Interviewer: A bulky tryptophan sits in a loop of our target, a thioredoxin-dependent peroxiredoxin. The binder is a nanobody, numbered sequentially along its chain.

Target: MGKNELNEGDKAPLFKLDSYNTGTIDLTEFRGQKIVLIFSRYFGCPICLLDLSTLMKRKIEIEDKGAKILYITQSGEKVAKEYIQKENIDFPVIPSSKDELYKEYGLGLMTAGAFTKVRSKLKEAMKLGIEHGEFEGWEKQGPGQFVVDEQGRIIHALKGWLDIDSLLTVL

Starting nanobody: EVQLVESGGGLVQTGDSLRLSCAASGSDGGFFQMAWFRQAPGKQRELVARVYIFDITYYADFAKVRFTISRDTAKQTVYLQMSSLRPEDTAVYYCAVPEDGREYWGQGTQVTVSS

The predicted pose of the binder on its target:
Amino acid sequence: MGKNELNEGDKAPLFKLDSYNTGTIDLTEFRGQKIVLIFSRYFGCPICLLDLSTLMKRKIEIEDKGAKILYITQSGEKVAKEYIQKENIDFPVIPSSKDELYKEYGLGLMTAGAFTKVRSKLKEAMKLGIEHGEFEGWEKQGPGQFVVDEQGRIIHALKGWLDIDSLLTVL
Amino acid sequence: EVQLVESGGGLVQTGDSLRLSCAASGSDGGFFQMAWFRQAPGKQRELVARVYIFDITYYADFAKVRFTISRDTAKQTVYLQMSSLRPEDTAVYYCAVPEDGREYWGQGTQVTVSS
């Protein structure tokens, strides 16, 4: 059976991937640790950049609760490293180099819930002067966020744009 | 397969207006964004404008005042209305859409602005 539906209580799909900035990330090695997984689209997307700015400002709220942040992107190495340096990103930035990781987490076409927020988020990004960068990956790829508990099980899943308040409710 | 059909280019004089159009097909559910780029001889291709879903627009600085991008979602057609044209606007204009992890380009339409 294809794994297109991922529910709270399910085991998080495992992976072992090289990050762009912090070495190899193997999810099996995070037993005993809460993990926040942030699936973005690509660094050139203005809404993704708006959300990244929010994440950078508020990551300490997540980290103070003892959770680690893993950030997944469709962006390639050149673009990702430019943003990692420019924004001083210290959490692992992980490529979707196997093209299945989004699918394994049940992320595909942007959901209706995510669509309803695009207009307001794009206007906000434009007001802040955020410009569109390079296109990378599947343009219609929806973003998402998940929290994986200390036993490797999903305890929060949202198929949509970053919502830090909802992450904090389970941390 | 994504297909882009551009039209509307031509030879015009300084101060004239010109409207470019590009009909796009080949995407289930339509395109999230559509763009116009241009390339003058010996220069790199540069963004002119983008239109996103819900008609949200972005313009390069040189285009903000004189050019208007719009789309007809039902026809999946993007337009570029160019006003007060100048010789420096002479370029091949390309329609572009992102799909399937790639950016697709039309064949381009030549705009030539004479003095």
């Amino acid at each position: 059976m294809g794994k297109n539906e991922l529910n709270e209580g399910d085991k998080a799909p495992l992976f072992k991937l090289d990050s762009y900035n912090t070495g190899t990330i193997d999810l099996t090695e995070f037993r005993g640790q809460k993990i926040v997984l942030i699936f973005s689209r690509y660094f050139g997307c203005p809404i993704c950049l708006l959300d990244l700015s929010t994440l950078m400002k508020r990551k300490i709220e997540i980290e103070d609760k003892g959770a680690k942040i893993l950030y997944i992107t469709q962006s390639g190495e050149k673009v990702a490293k430019e943003y990692i340096q420019k924004e001083n990103i210290d959490f692992p930035v992980i490529p979707s180099s196997k093209d299945e990781l989004y699918k394994e987490y049940g992320l595909g076409l942007m959901t209706a819930g995510a669509f309803t927020k695009v207009r307001s988020k794009l206007k906000e990004a434009m007001k802040l002067g955020i410009e569109h960068g390079e296109f990378e990956g599947w343009e219609k790829q929806g973003p998402g966020q998940f929290v994986v508990d200390e036993q490797g099980r999903i305890i929060h899943a949202l198929k949509g744009w970053l919502d830090i308040d909802s992450l904090l409710t389970v941390l | 397969e994504v297909q882009l059909v551009e039209s509307g280019g031509g030879l015009v004089q300084t101060g004239d207006s010109l409207r470019l159009s590009c009909a796009a097909s080949g995407s289930d559910g339509g395109f999230f964004q559509m763009a116009w780029f241009r390339q003058a001889p010996g220069k790199q291709r540069e963004l002119v404008a983008r239109v996103y879903i819900f008609d949200i627009t972005y313009y390069a600085d040189f285009a903000k005042v004189r050019f208007t991008i719009s789309r007809d979602t039902a026809k999946q057609t993007v337009y570029l209305q160019m006003s007060s044209l100048r010789p420096e606007d002479t370029a091949v204009y390309y329609c572009a859409v992102p799909e399937d992890g790639r950016e697709y380009w039309g064949q381009g339409t030549q705009v030539t602005v004479s003095s």

What do your answers rest on?

Designer: Every structure and outcome is computed, and none is measured. Replacements are in the binder, always made on the running best. Initially that is the starting nanobody, which has no reliable modelled placement on the target.

Interviewer: Would phenylalanine 32 to tryptophan in CDR1, with arginine 50 to leucine in CDR2, tighten or loosen the grip?

Designer: Loosen it, the prediction says. One ring grows and a charge disappears, but neither version docks convincingly, so contacts can't explain it.

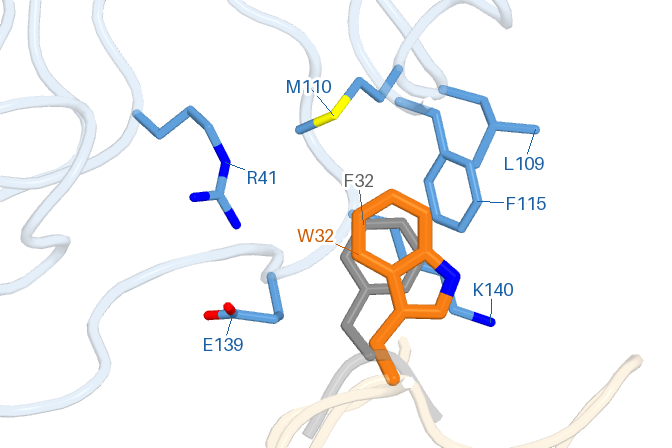
Phenylalanine 32 to tryptophan near target Met110 and Phe115, with the old side chain gray, the new orange and the target blue. These views use one predicted model apiece and draw its polar contacts as dashes; a bond that most other predictions lack is treated as absent in the text.

Interviewer: If glutamine 33 to serine, phenylalanine 54 to glycine, tyrosine 58 to asparagine and proline 98 to glycine were the only differences, would binding remain the same?

Designer: No, it is predicted to decrease. Side chains shrink in all three binding loops, and the placement stays uncertain.

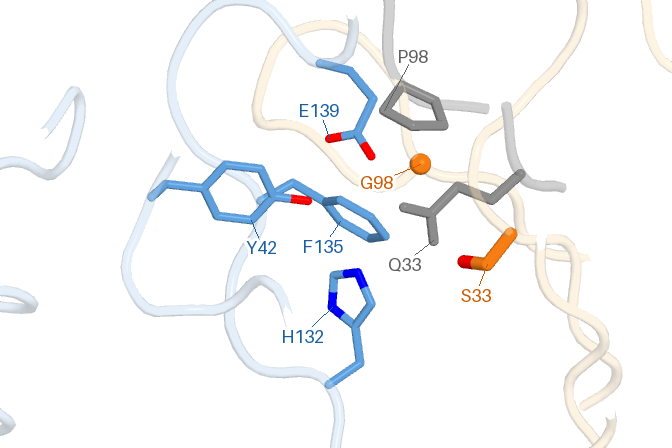
Glutamine 33 to serine and proline 98 to glycine, with target Phe135 and Glu139.

Interviewer: Do glutamine 33 to arginine, arginine 50 to valine, tyrosine 52 to valine and isoleucine 53 to phenylalanine make a better binder?

Designer: No, a worse one in the model. Moving a positive charge and an aromatic ring yields no trustworthy interface to interpret.

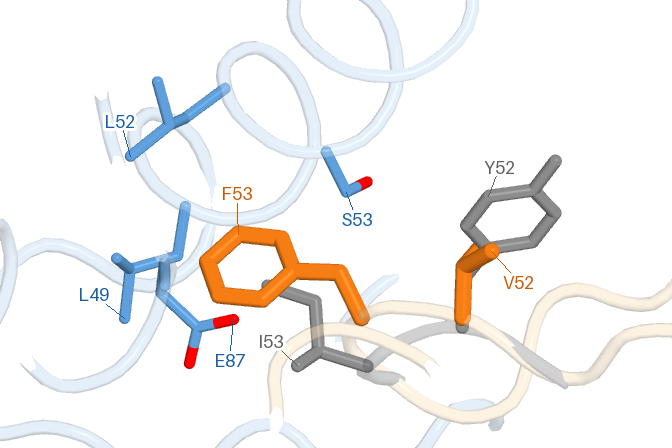
Isoleucine 53 to phenylalanine and tyrosine 52 to valine, with target Leu49 and Leu52.

Interviewer: Say whether arginine 50 to histidine, phenylalanine 54 to arginine, tyrosine 58 to phenylalanine and glutamate 103 to glycine raise binding.

Designer: They don't; they lower predicted binding. The docking is again unresolved, and the starting nanobody remains the running best.

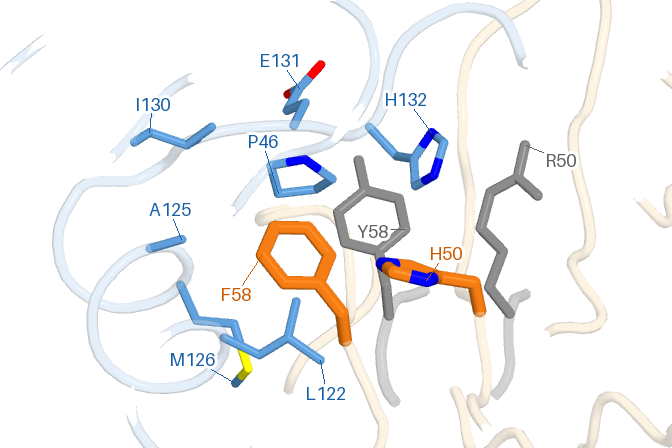
Tyrosine 58 to phenylalanine and arginine 50 to histidine, with target Met126 and His132.

Interviewer: Do isoleucine 53 to leucine and glycine 101 to tyrosine undermine the running best?

Designer: No, they build on it, with a large predicted gain and a credible pose. In CDR3, Tyr101 lies against target Asp99, Lys103, Leu109 and Trp138, and hydrogen-bonds to Leu109's backbone. In CDR2, Leu53 only grazes the target's helical Val118 and Leu122. The ring plausibly supplies an anchor that glycine cannot, though neither replacement is tested alone. Both carry forward.

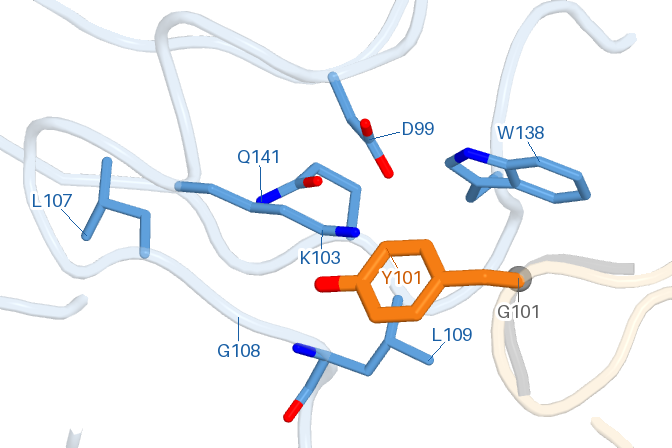
Glycine 101 to tyrosine, with target Asp99, Lys103, Leu109 and Trp138.

Interviewer: Would glycine 30 to serine and tyrosine 52 to leucine tighten or loosen the grip?

Designer: Loosen it, by prediction. Gly30's backbone hydrogen-bonds to target Lys140, which serine merely brushes. Leu52 keeps tyrosine's contact with target His132 and Phe135 but misses Glu139. Binder Ser27 and Gln33 also lose hydrogen bonds to Lys140 and Glu139, respectively. New packing elsewhere apparently doesn't compensate.

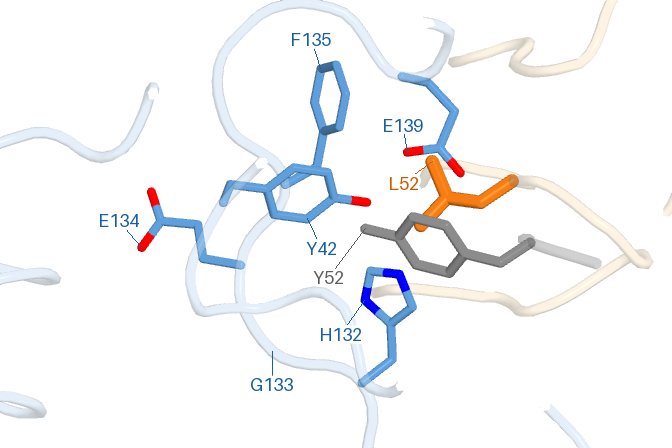
Tyrosine 52 to leucine, with target His132, Phe135 and Glu139.

Interviewer: With only phenylalanine 54 to leucine, tyrosine 58 to lysine, aspartate 100 to lysine and tyrosine 101 to serine, would binding remain the same?

Designer: No, it is expected to increase, and the pose shifts. Leu54 keeps target Arg119 and Leu122 but gives up Lys123 and Met126. Lys58 trades packing on target Gly133 and Glu134 for a hydrogen bond to His132's backbone. Where Asp100 skimmed target Leu109, Lys100 rests on Trp138 and pairs backbones with Glu139. Ser101 abandons tyrosine's contacts for target Gly137. A closer fit to this loop may outweigh the lost rings. The whole set enters the running best.

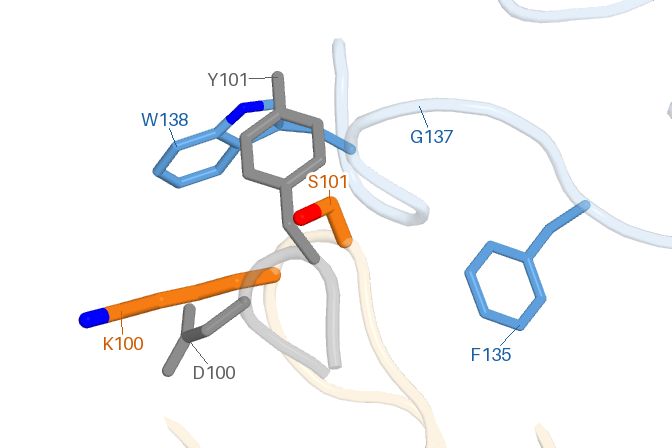
Tyrosine 101 to serine and aspartate 100 to lysine, with target Gly137 and Trp138.

Interviewer: Do aspartate 28 to serine and isoleucine 56 to leucine make a better binder?

Designer: No, a worse one, as modelled. Position 28 keeps its backbone hydrogen bond to target Lys140. Ile56 touches target Leu122 and Met126, while leucine reaches only Met126. Branching may matter on this greasy patch, though the lost charge could also contribute.

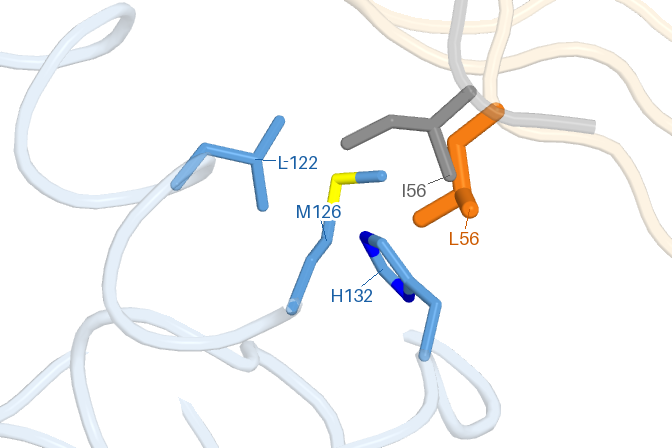
Isoleucine 56 to leucine, with target Leu122 and Met126.

Interviewer: Say whether tyrosine 52 to tryptophan and proline 98 to aspartate raise binding.

Designer: They don't; predicted binding falls sharply, and no dependable pose survives. In the running best, Tyr52 leans on target His132, and Pro98 on Phe135 and Glu139. Aspartate might repel that glutamate, or tryptophan might fit poorly.

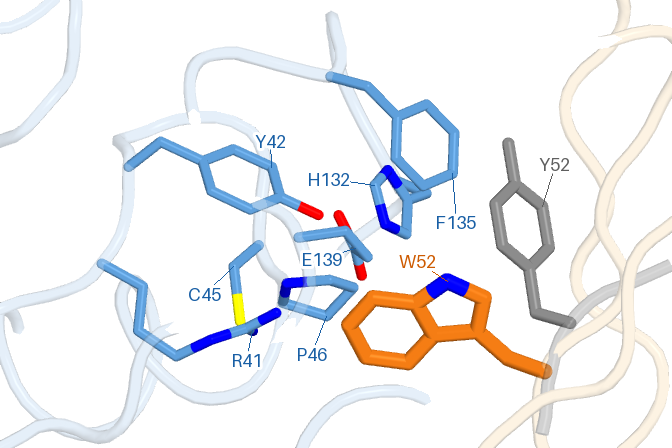
Tyrosine 52 to tryptophan, with target His132, Phe135 and Glu139.

Interviewer: Do glycine 30 to alanine and glutamate 99 to serine undermine what the running best does well?

Designer: Yes, severely, in the prediction, leaving the placement uncertain. Both original residues hold target Lys140, Gly30 through its backbone and Glu99 through a salt bridge. Serine lacks the charge, and alanine may restrict a bend that glycine allows.

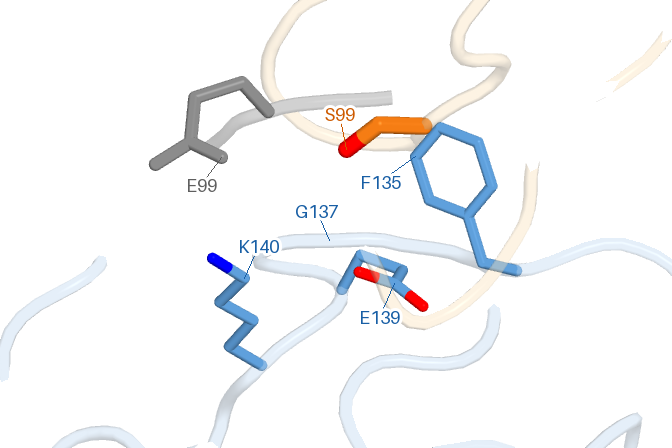
Glutamate 99 to serine, with target Glu139 and Lys140.

Interviewer: Would phenylalanine 31 to leucine and proline 98 to aspartate tighten or loosen the grip?

Designer: Loosen it greatly, according to the model, which can't settle the complex. Phe31 has no consistent target contact, though it may support CDR1. Losing Pro98's ring against target Phe135 and Glu139 is again a suspect.

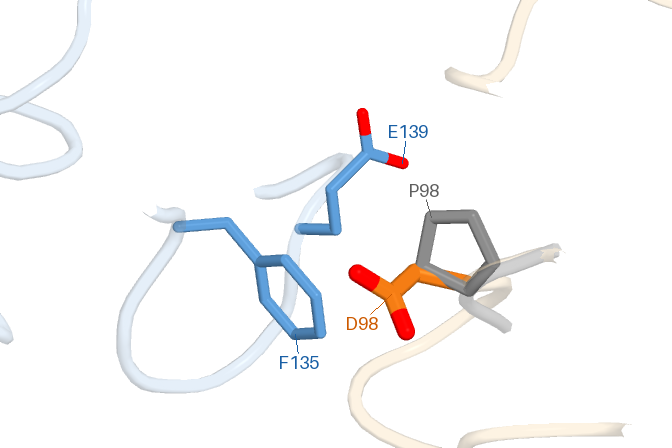
Proline 98 to aspartate, with target Phe135 and Glu139.

Interviewer: If tyrosine 52 to arginine and leucine 54 to aspartate were the only differences, would binding remain the same?

Designer: No, computed binding would drop steeply, with no clear pose. Charges replace the ring on target His132 and the leucine on Arg119 and Leu122. Aspartate might seem suited to arginine, but this spot probably prefers nonpolar packing.

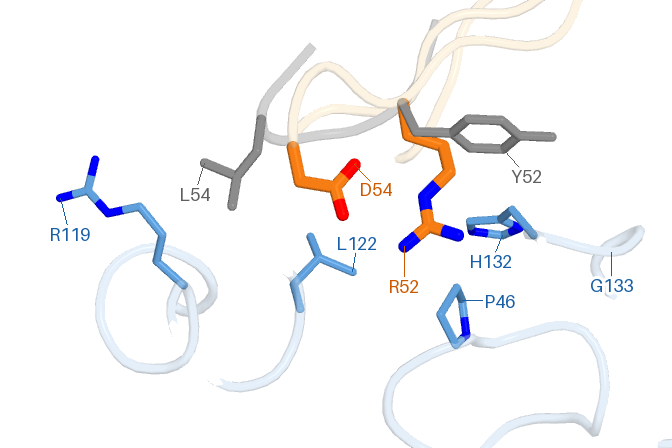
Leucine 54 to aspartate and tyrosine 52 to arginine, with target Arg119, Leu122 and His132.

Interviewer: Do proline 98 to lysine and glutamate 99 to glutamine make a better binder?

Designer: No, a far worse one by prediction, without a reliable placement. Glutamine cannot form Glu99's salt bridge to target Lys140. Lysine offers no rescue beside target Glu139, suggesting that proline's shape matters more than charge there.

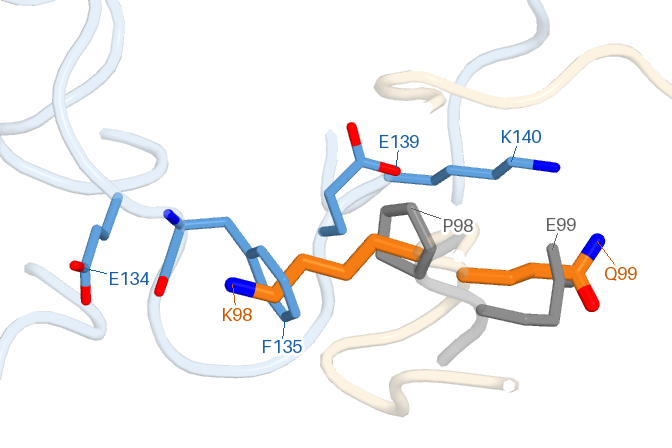
Proline 98 to lysine and glutamate 99 to glutamine, with target Phe135, Glu139 and Lys140.

Interviewer: Say whether serine 27 to valine and lysine 100 to tyrosine raise binding.

Designer: They do, in the model, and both join the running best. Tyr100 loses lysine's backbone pairing with target Glu139 but spreads across Lys98, Gly137 and Trp138. Val27 gives up serine's hydrogen bond to target Lys140, and binder Glu99 loses its salt bridge, so that bridge is dispensable here. Meanwhile binder Asp28, Phe32 and Gln33 gain packing on target Thr111, Val118 and Glu139, respectively. Broader packing seems to repay the polar losses.

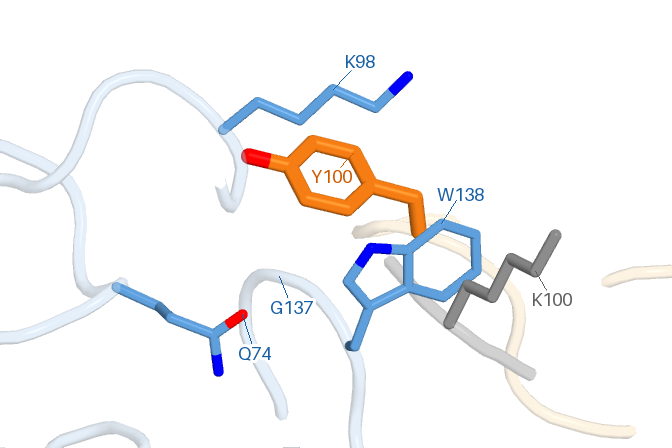
Lysine 100 to tyrosine, with target Lys98, Gly137 and Trp138.

Interviewer: Do tyrosine 52 to serine, leucine 54 to glutamine, glutamate 99 to histidine and arginine 102 to asparagine undermine the running best?

Designer: Yes, heavily, the prediction says, and the pose becomes doubtful. The replacements disturb Tyr52 on target His132, Leu54 on the helix, Glu99 on Trp138 and Arg102's faint touch on Phe135. Lost packing is a likely cause, but I can't apportion it.

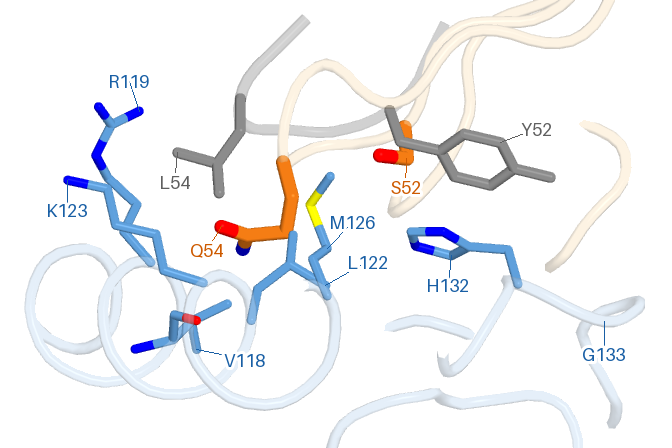
Leucine 54 to glutamine and tyrosine 52 to serine, with target Leu122 and His132.

Interviewer: Would tyrosine 100 to serine and serine 101 to phenylalanine tighten or loosen the grip?

Designer: Loosen it markedly, as computed, with no convincing docking. Tyr100's ring leaves target Trp138, and phenylalanine lacks the hydroxyl of Ser101, which hydrogen-bonds to target Gly137's backbone. Tyrosine at 101 suits an earlier pose, so bulk there isn't always harmful.

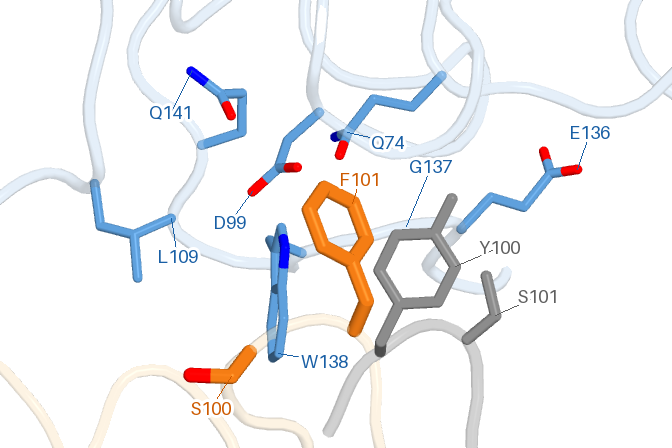
Tyrosine 100 to serine and serine 101 to phenylalanine, with target Gly137 and Trp138.

Interviewer: Which design comes out best overall?

Designer: The one carrying Val27, Leu53, Leu54, Lys58, Tyr100 and Ser101. It is predicted to bind far better than the start, with moderate confidence in its interface.

Its sequence: EVQLVESGGGLVQTGDSLRLSCAASGVDGGFFQMAWFRQAPGKQRELVARVYLLDITKYADFAKVRFTISRDTAKQTVYLQMSSLRPEDTAVYYCAVPEYSREYWGQGTQVTVSS

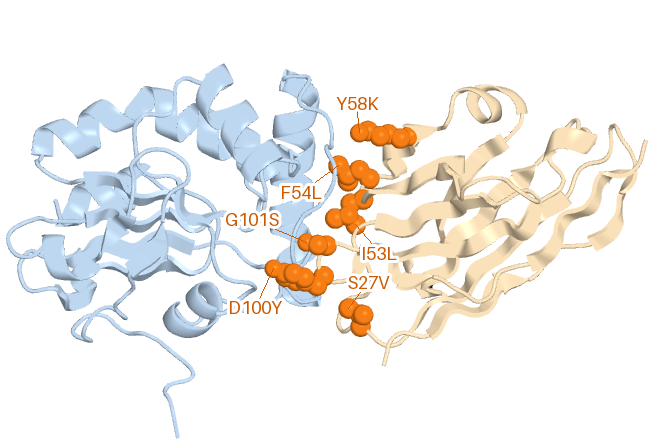
The whole final complex, target pale blue and binder pale orange, with side chains that differ from the start as orange spheres.

Interviewer: What does this target want from a binder?

Designer: The predictions favor gripping its loop from His132 to Lys140 together with the nearby helical surface. On the loop, that means aromatic Tyr100 and the chain of Glu99 against Trp138, small polar Ser101 at Gly137, rigid Pro98 against Phe135, and Tyr52 and Lys58 at His132. Gln33 hydrogen-bonds to target Glu139, while the backbones of Asp28 and Gly30 hold Lys140.

On the helical side, they favor nonpolar side chains: Phe32 against target Phe115 and Val118, Leu54 against Leu122, and Ile56 against Leu122 and Met126.

They argue against replacing binder Gly30, Tyr52, Pro98 or Glu99, making position 54 polar, or swapping the ring from 100 to 101. Since replacements always come in groups, these preferences remain inferences.